Substitutions in a minibinder against a clostridial metallo-hydrolase

The target was an MBL fold metallo-hydrolase from Clostridia.

Target sequence: MEQKSYAVLVSNAGVFVFHKGVKILLDGLYKDLGRNFTDLPAWAWELMKKGKGELANVAYLLFSHSHYDHYYSPYFMDYMTANQVKGICFPPIDDTMGLATAEAGFADKIIKFDKNNEALLEQGIKLKMFTTRHVDKKYYDVPNQCFRLDLDGVRLAFLSDVDYYEEDFAKEIDFTADIAFVTPIFYNHPKGRKILRDIIKAKEIIIYHLPSPEDDRFMYFKMAQRDAEKYAQEGEKVLIWNQSGQNISF

Starting binder: GESEEEKFDDKSVEAFMKLLHSKNSKEYEKVVKENKELLSLFFDDEDLEKILEVYKEYGDKGELNVFI

This is the structural model for those sequences.
């Protein structure tokens, strides 16, 4: 029996995960609004909002936090008009633009987590959520949801814009993973690398949340490349994802 | 030793965050001047000049918004 499982970069921190016919999209309905990252490709969004293409009819939508480059509620609302979605994990902070009631319209689709912050999405697909603060002092009041997908025993952790706040990570029981997706800031900081090694224990590390090369005005890729070369330990594989379509099969 | 290296790495991340939070070319140039050694871990002079041009083109006009 052929098993097909892979993760594909949409752009920024937007990742599409496919596992045995089940589609999961993390931070994939966003708009950068002129910031220093890359917008969701227009050709992809035009298909998605019509319920067409590879990114249409995603079974599970997961959002780490409310910043527009991770969750843009007008795109979420448009997506839901043309697509069949089974479960949604909304960002933890309300949408102050007056769209917070979108969550109320989809209450029957909200993923329910147990006392251990775990949910069984489908047979062979488990989701764990860990929430702590966003990186950078000015964003400490923005909670960030880290996700771990367990796909028939293969564990993918998606940290998004999480702070390297070891105190909160140390309280979390079992957030280990095979593959960890982290920002260039998280990997650059020695506390972020310590969390990766002592708590998450991933041997495959994907540095993501980078703009595409043509949009990389602040040289995030150069920093990530130097850090990967300087800090990777024996037995670790560090990959850098800055182009739509980069992928890993597992 | 490793404690000293960790403190330098912390300062280098702080310098990079200050760079990203600069509002205009004047503020950017001040951050670069005050943190040149730390920023040189990531950027050579050509890189820093390219980033300065972004601030001159967009930041000085109030058209640049940078999130982390």

Every structure and every effect on binding described here was predicted by computer rather than measured.

The first mutant, with glutamate in place of the binder's Phe42, was predicted to bind less tightly than the starting design, which remained the incumbent. From helix 2, the ring had rested against the target's Asn188 and Met223. With glutamate there was no reliable placement of the binder, perhaps because a charge suited that partly greasy spot poorly.

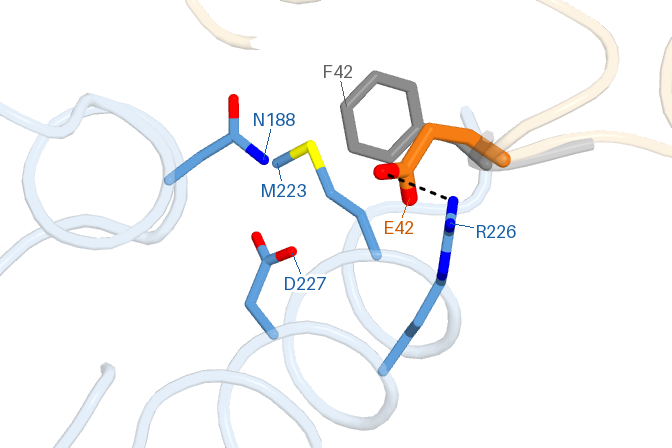
Glutamate (orange) in place of Phe42 (gray), with the target's Asn188, Met223, Arg226 and Asp227 in blue. Each close-up shows one of several predicted models, with close polar atoms joined by dashes; only those that persist from model to model count as bonds in the text.

Aspartate in place of Phe67, in the binder's C-terminal loop, left predicted affinity about the same and was not kept. The ring had leaned on the target's Arg35, which aspartate only grazed, so that contact seemed to matter little.

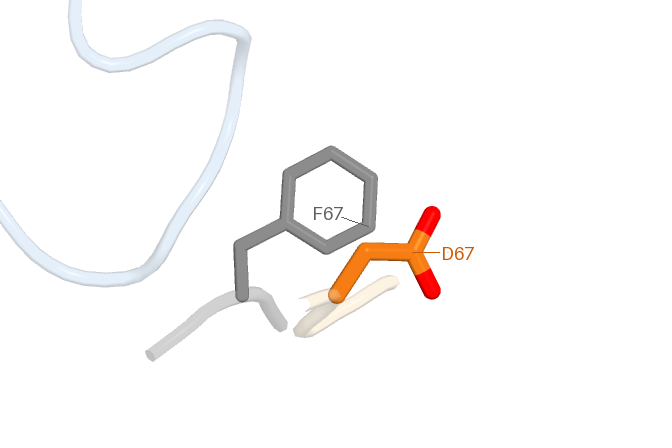
Aspartate in place of Phe67, with the old binder overlaid on the new pose and no target residue near enough to draw.

With lysine in place of Val13 and phenylalanine in place of Ile68, modelled binding deteriorated. Val13, in helix 1, had sat against the target's His189, while the terminal Ile68 had made only glancing contacts. The mutant's pose was too uncertain to pin the loss on either substitution.

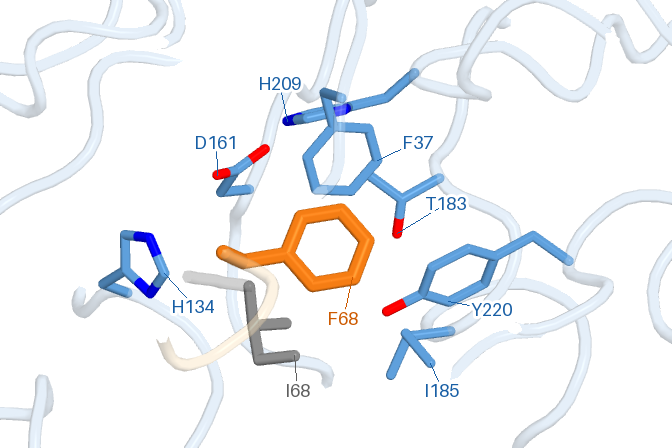
Phenylalanine in place of Ile68, among target residues including Phe37, His134, Asp161, Ile185 and Tyr220.

Histidine in place of Asp47, in helix 3, gave a weaker predicted complex. The aspartate had formed a salt bridge with the target's Lys222. A mostly neutral histidine would forfeit that attraction, which may be why no dependable pose emerged.

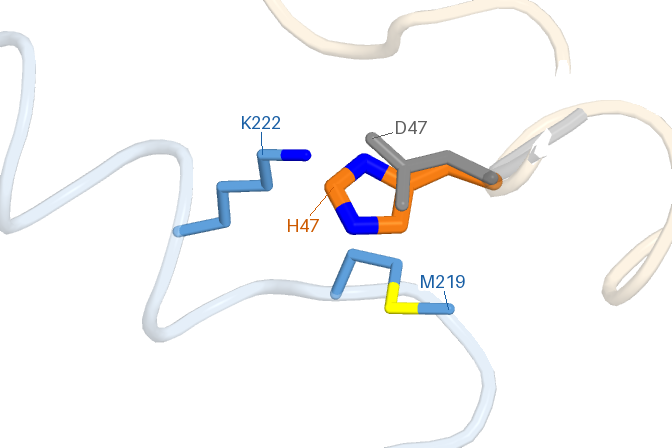
Histidine in place of Asp47, overlaid on the earlier pose beside the target's Met219 and Lys222.

Tryptophan in place of Asp44, in the loop before helix 3, decreased computed affinity. This aspartate had also paired with the target's Lys222, and again the binder's placement became uncertain. Together, the two mutants suggested that this lysine favored acidic neighbors.

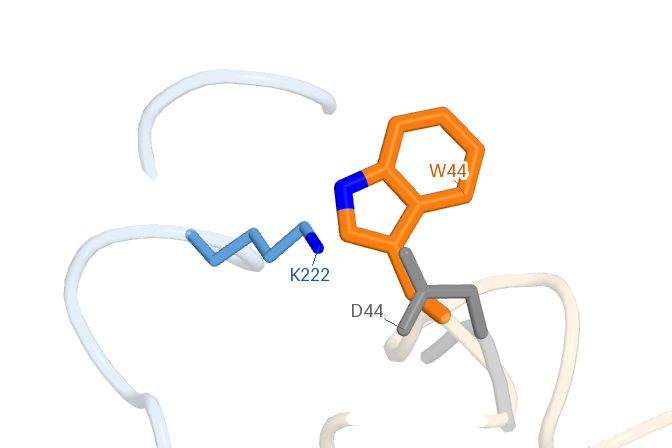
Tryptophan in place of Asp44, overlaid on the earlier pose beside the target's Lys222.

With phenylalanine in place of Met17, in helix 1, predicted binding improved greatly. Methionine had touched the target's Asp136, whereas the ring reached Ile185 too, plausibly filling the space better. The binder's C-terminal loop also gained backbone hydrogen bonds to the target's Arg35 and Asn36, although helix 1 lost its packing against Tyr220 of the target. This mutant became the incumbent.

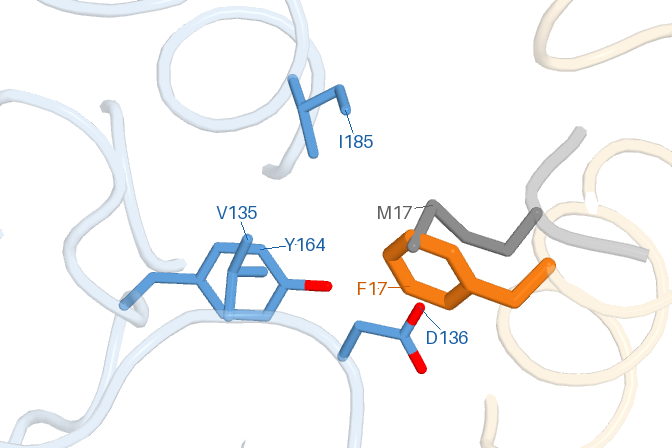
Phenylalanine in place of Met17, near the target's Val135, Asp136, Tyr164 and Ile185.

The mutant with tyrosine in place of Phe67 was expected to bind about as tightly as the incumbent, which stayed. Both rings lay against the target's His67, and the new one traded the target's Tyr139 for its Tyr68, apparently an even exchange.

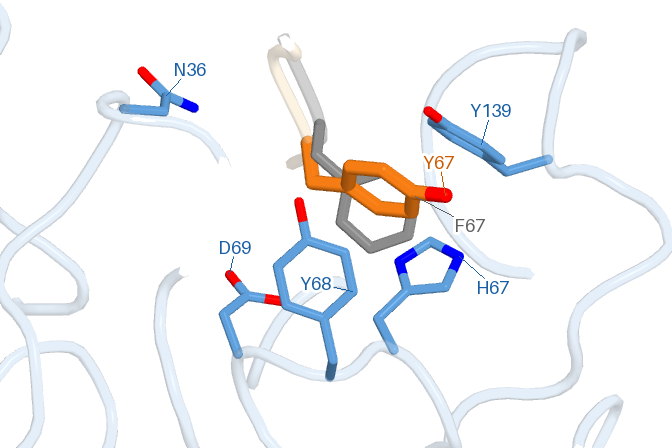
Tyrosine in place of Phe67, near the target's Asn36, His67, Tyr68, Asp69 and Tyr139.

Aspartate in place of His21, in helix 1, hardly altered modelled affinity and was set aside. Histidine had hydrogen-bonded to the target's Asp136 and touched its Lys138. Aspartate formed a salt bridge with that lysine instead, so one polar contact may have replaced another.

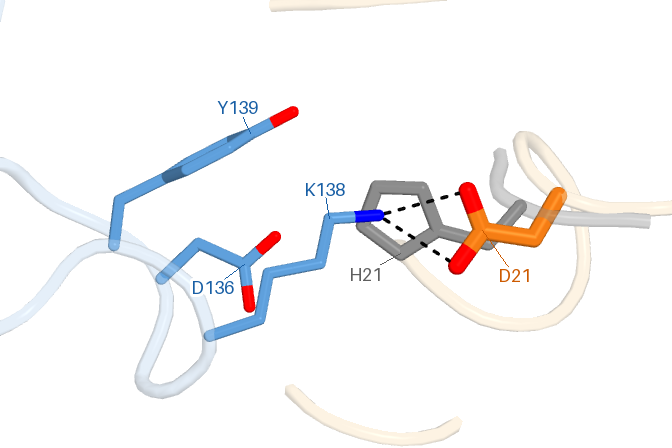
Aspartate in place of His21, near the target's Asp136, Lys138 and Tyr139.

For the mutant with leucine in place of Phe17, computed binding weakened. Like methionine before it, leucine met the target's Asp136 but missed its Ile185. The position appeared to reward a large aromatic ring over hydrophobicity alone.

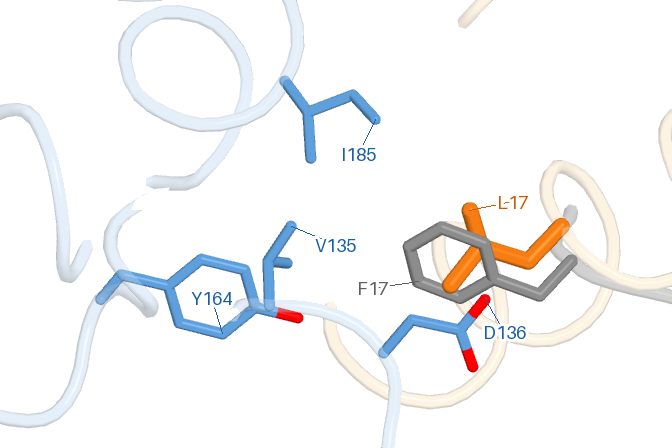
Leucine in place of Phe17, near the target's Val135, Asp136, Tyr164 and Ile185.

Leucines in place of both Glu5 and Phe16, in helix 1, made the predicted complex less tight. Each kept its predecessor's target partner, Pro190 and Ile185 respectively, so the contacts offered no clear explanation.

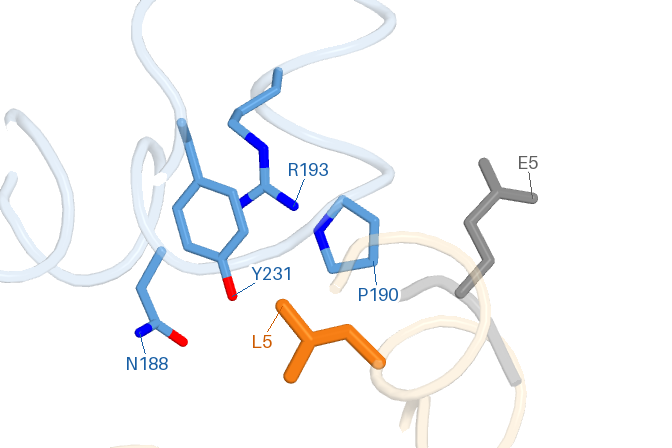
Leucine in place of Glu5, near the target's Asn188, Pro190, Arg193 and Tyr231.

Valine in place of Phe67, together with phenylalanine in place of Ile68, increased predicted affinity, and both were carried forward. Ile68 had been held by backbone hydrogen bonds to the target's His67 and His134. Phe68 kept those, added another to the target's Tyr139, and settled its ring among the target's Phe37, Asp161, Ile185 and Tyr220. Val67 still touched the target's His67. Filling that largely hydrophobic pocket was a plausible source of the gain, but neither substitution was tested alone, and Phe68 had earlier been part of a losing pair.

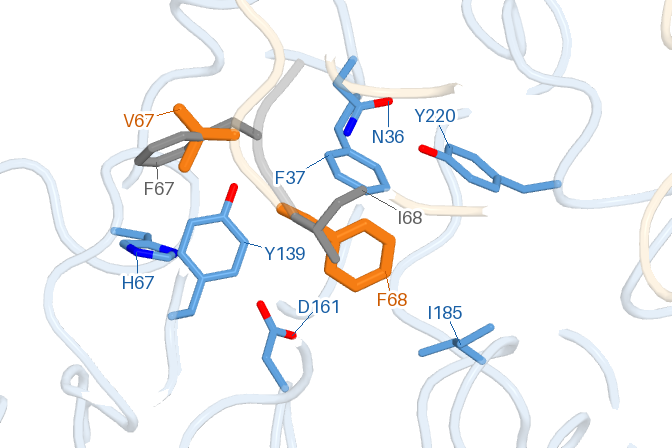
Phenylalanine in place of Ile68 and valine in place of Phe67, with target residues including Phe37, His67, Ile185 and Tyr220.

With alanine in place of Asp9, in helix 1, modelled binding improved by a wide margin, giving a new incumbent. Aspartate had only brushed the target's His189, while alanine nestled against both His189 and Pro190. A small, helix-favoring side chain with no charge to bury probably allowed a closer fit. Nearby, the binder's Glu2 gained a salt bridge to the target's Lys191.

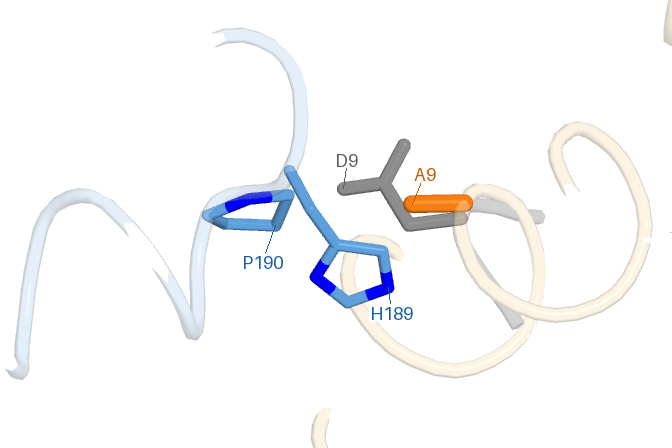
Alanine in place of Asp9, beside the target's His189 and Pro190.

The mutant with lysine in place of Val13 and aspartate in place of the loop residue Asn65 was predicted to bind less tightly. Valine had by now been resting on the target's Ile185. Lysine instead made hydrogen bonds to the target's Tyr140 and Tyr164 and a salt bridge to its Asp163, while Asp65 bonded backbone to backbone with the target's Gly34. These bonds may not have repaid the cost of stripping water from a charge, though Lys13 was never tried by itself.

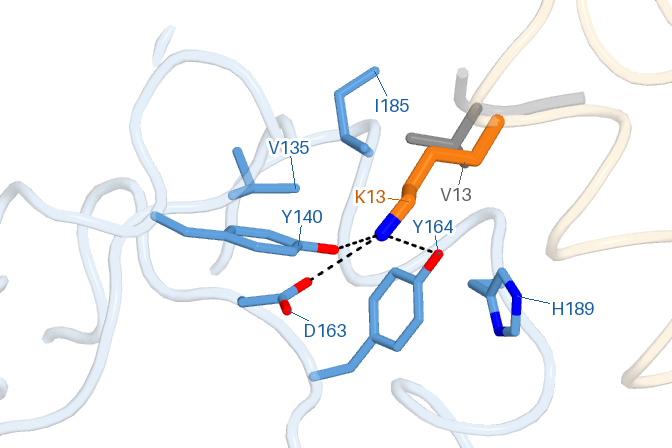
Lysine in place of Val13, among target residues including Tyr140, Asp163, Tyr164 and Ile185.

Valine in place of Glu63 and isoleucine in place of Leu64 lowered computed affinity. Both original loop residues had engaged the target's Arg35, glutamate through a salt bridge and a backbone hydrogen bond, leucine through packing. Ile64 still met the target's Phe218, but neither replacement held the arginine, a likely reason for the decline.

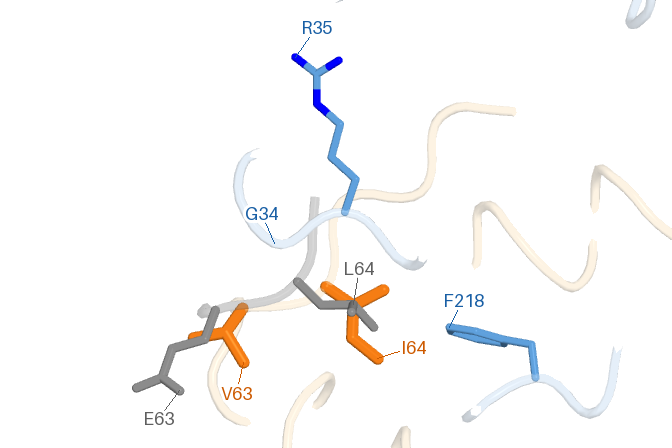
Isoleucine in place of Leu64 and valine in place of Glu63, near the target's Gly34, Arg35 and Phe218.

With tyrosine in place of His21 and threonine in place of Leu41, predicted binding was essentially unchanged, and the incumbent stood. Position 21 shifted its hydrogen bond from the target's Tyr139 to Asp136 and stayed against Lys138. In helix 2, Thr41 lacked leucine's backbone bond to the target's Arg226. These changes were either minor or offset each other.

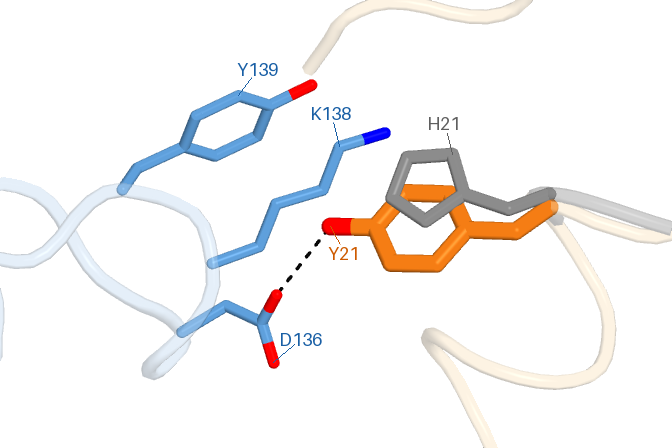
Tyrosine in place of His21, near the target's Asp136, Lys138 and Tyr139.

Aspartate in place of Glu2 and tryptophan in place of Val66, at opposite ends of the binder, loosened the modelled complex. Asp2 preserved the salt bridge to the target's Lys191 but no longer lay against it. Trp66 kept valine's contact with the target's Asn36 but lost Phe218. Tryptophan may have been too bulky, although either substitution could have been responsible.

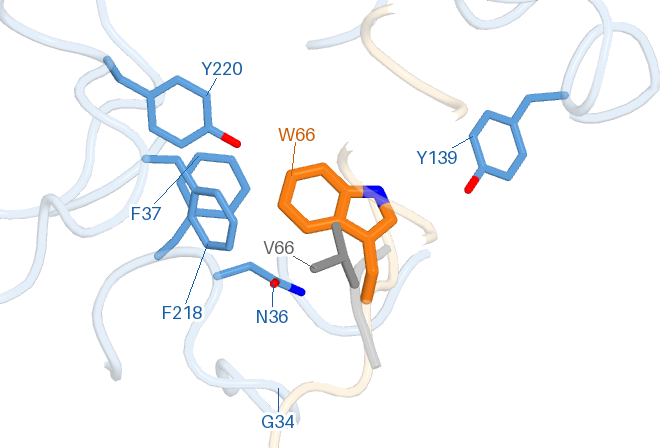
Tryptophan in place of Val66, with target residues including Asn36, Phe37, Tyr139 and Phe218.

Glutamine in place of Glu14 and valine in place of Ile51 made little difference to expected affinity, and neither was kept. In helix 3, the smaller valine still reached the target's Phe218 and Met219. In helix 1, glutamine gave up a salt bridge to the target's Lys137, which therefore looked dispensable.

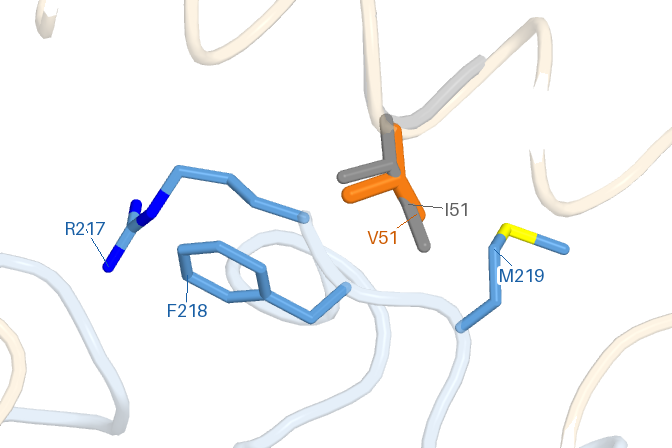
Valine in place of Ile51, near the target's Arg217, Phe218 and Met219.

With tryptophan in place of Glu63, predicted binding deteriorated. Glutamate's salt bridge and backbone hydrogen bond to the target's Arg35 disappeared, and tryptophan found no lasting partner. As a lone substitution, it strengthened the case for an acid here.

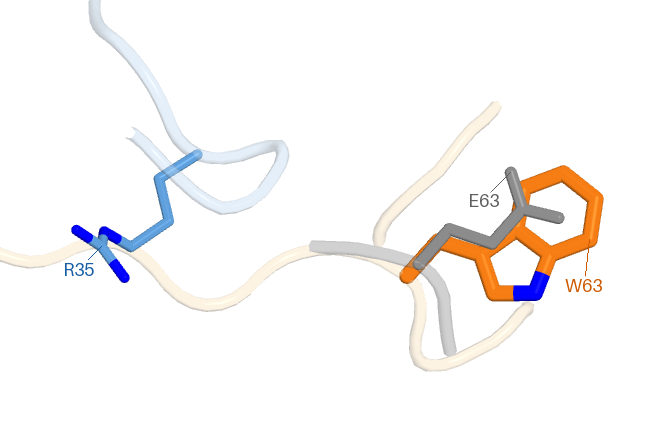
Tryptophan in place of Glu63, with the target's Arg35.

The best design overall carried Ala9, Phe17, Val67 and Phe68. It had a confidently modelled interface and was predicted to bind far better than the start.

Final binder: GESEEEKFADKSVEAFFKLLHSKNSKEYEKVVKENKELLSLFFDDEDLEKILEVYKEYGDKGELNVVF

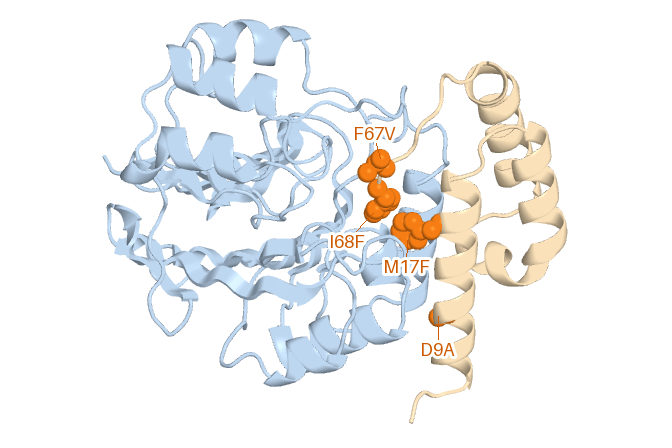
The whole final complex, with the target pale blue, the binder pale orange and the side chains of Ala9, Phe17, Val67 and Phe68 as orange spheres.

The predictions most clearly favored two features of helix 1: a small, uncharged residue at position 9 against the target's His189 and Pro190, and an aromatic ring at position 17, which ended up against the target's Val135, Asp136 and Tyr139. They also favored Val67 and Phe68 as a pair, with the terminal ring beside the target's Phe37, Ile185 and Tyr220, and a hydrophobic Phe42 against the target's Met223. Acids were preferred at binder positions 44 and 47, facing the target's Lys222, and at 63, facing its Arg35. Binder positions 21 and 67 tolerated varied side chains.

The changes to avoid, by these predictions, were replacing those acids, putting glutamate at position 42 and swapping the ring at 17 for an aliphatic side chain. Lysine at 13 and tryptophan at 66 also looked unfavorable, on the less direct evidence of double mutants.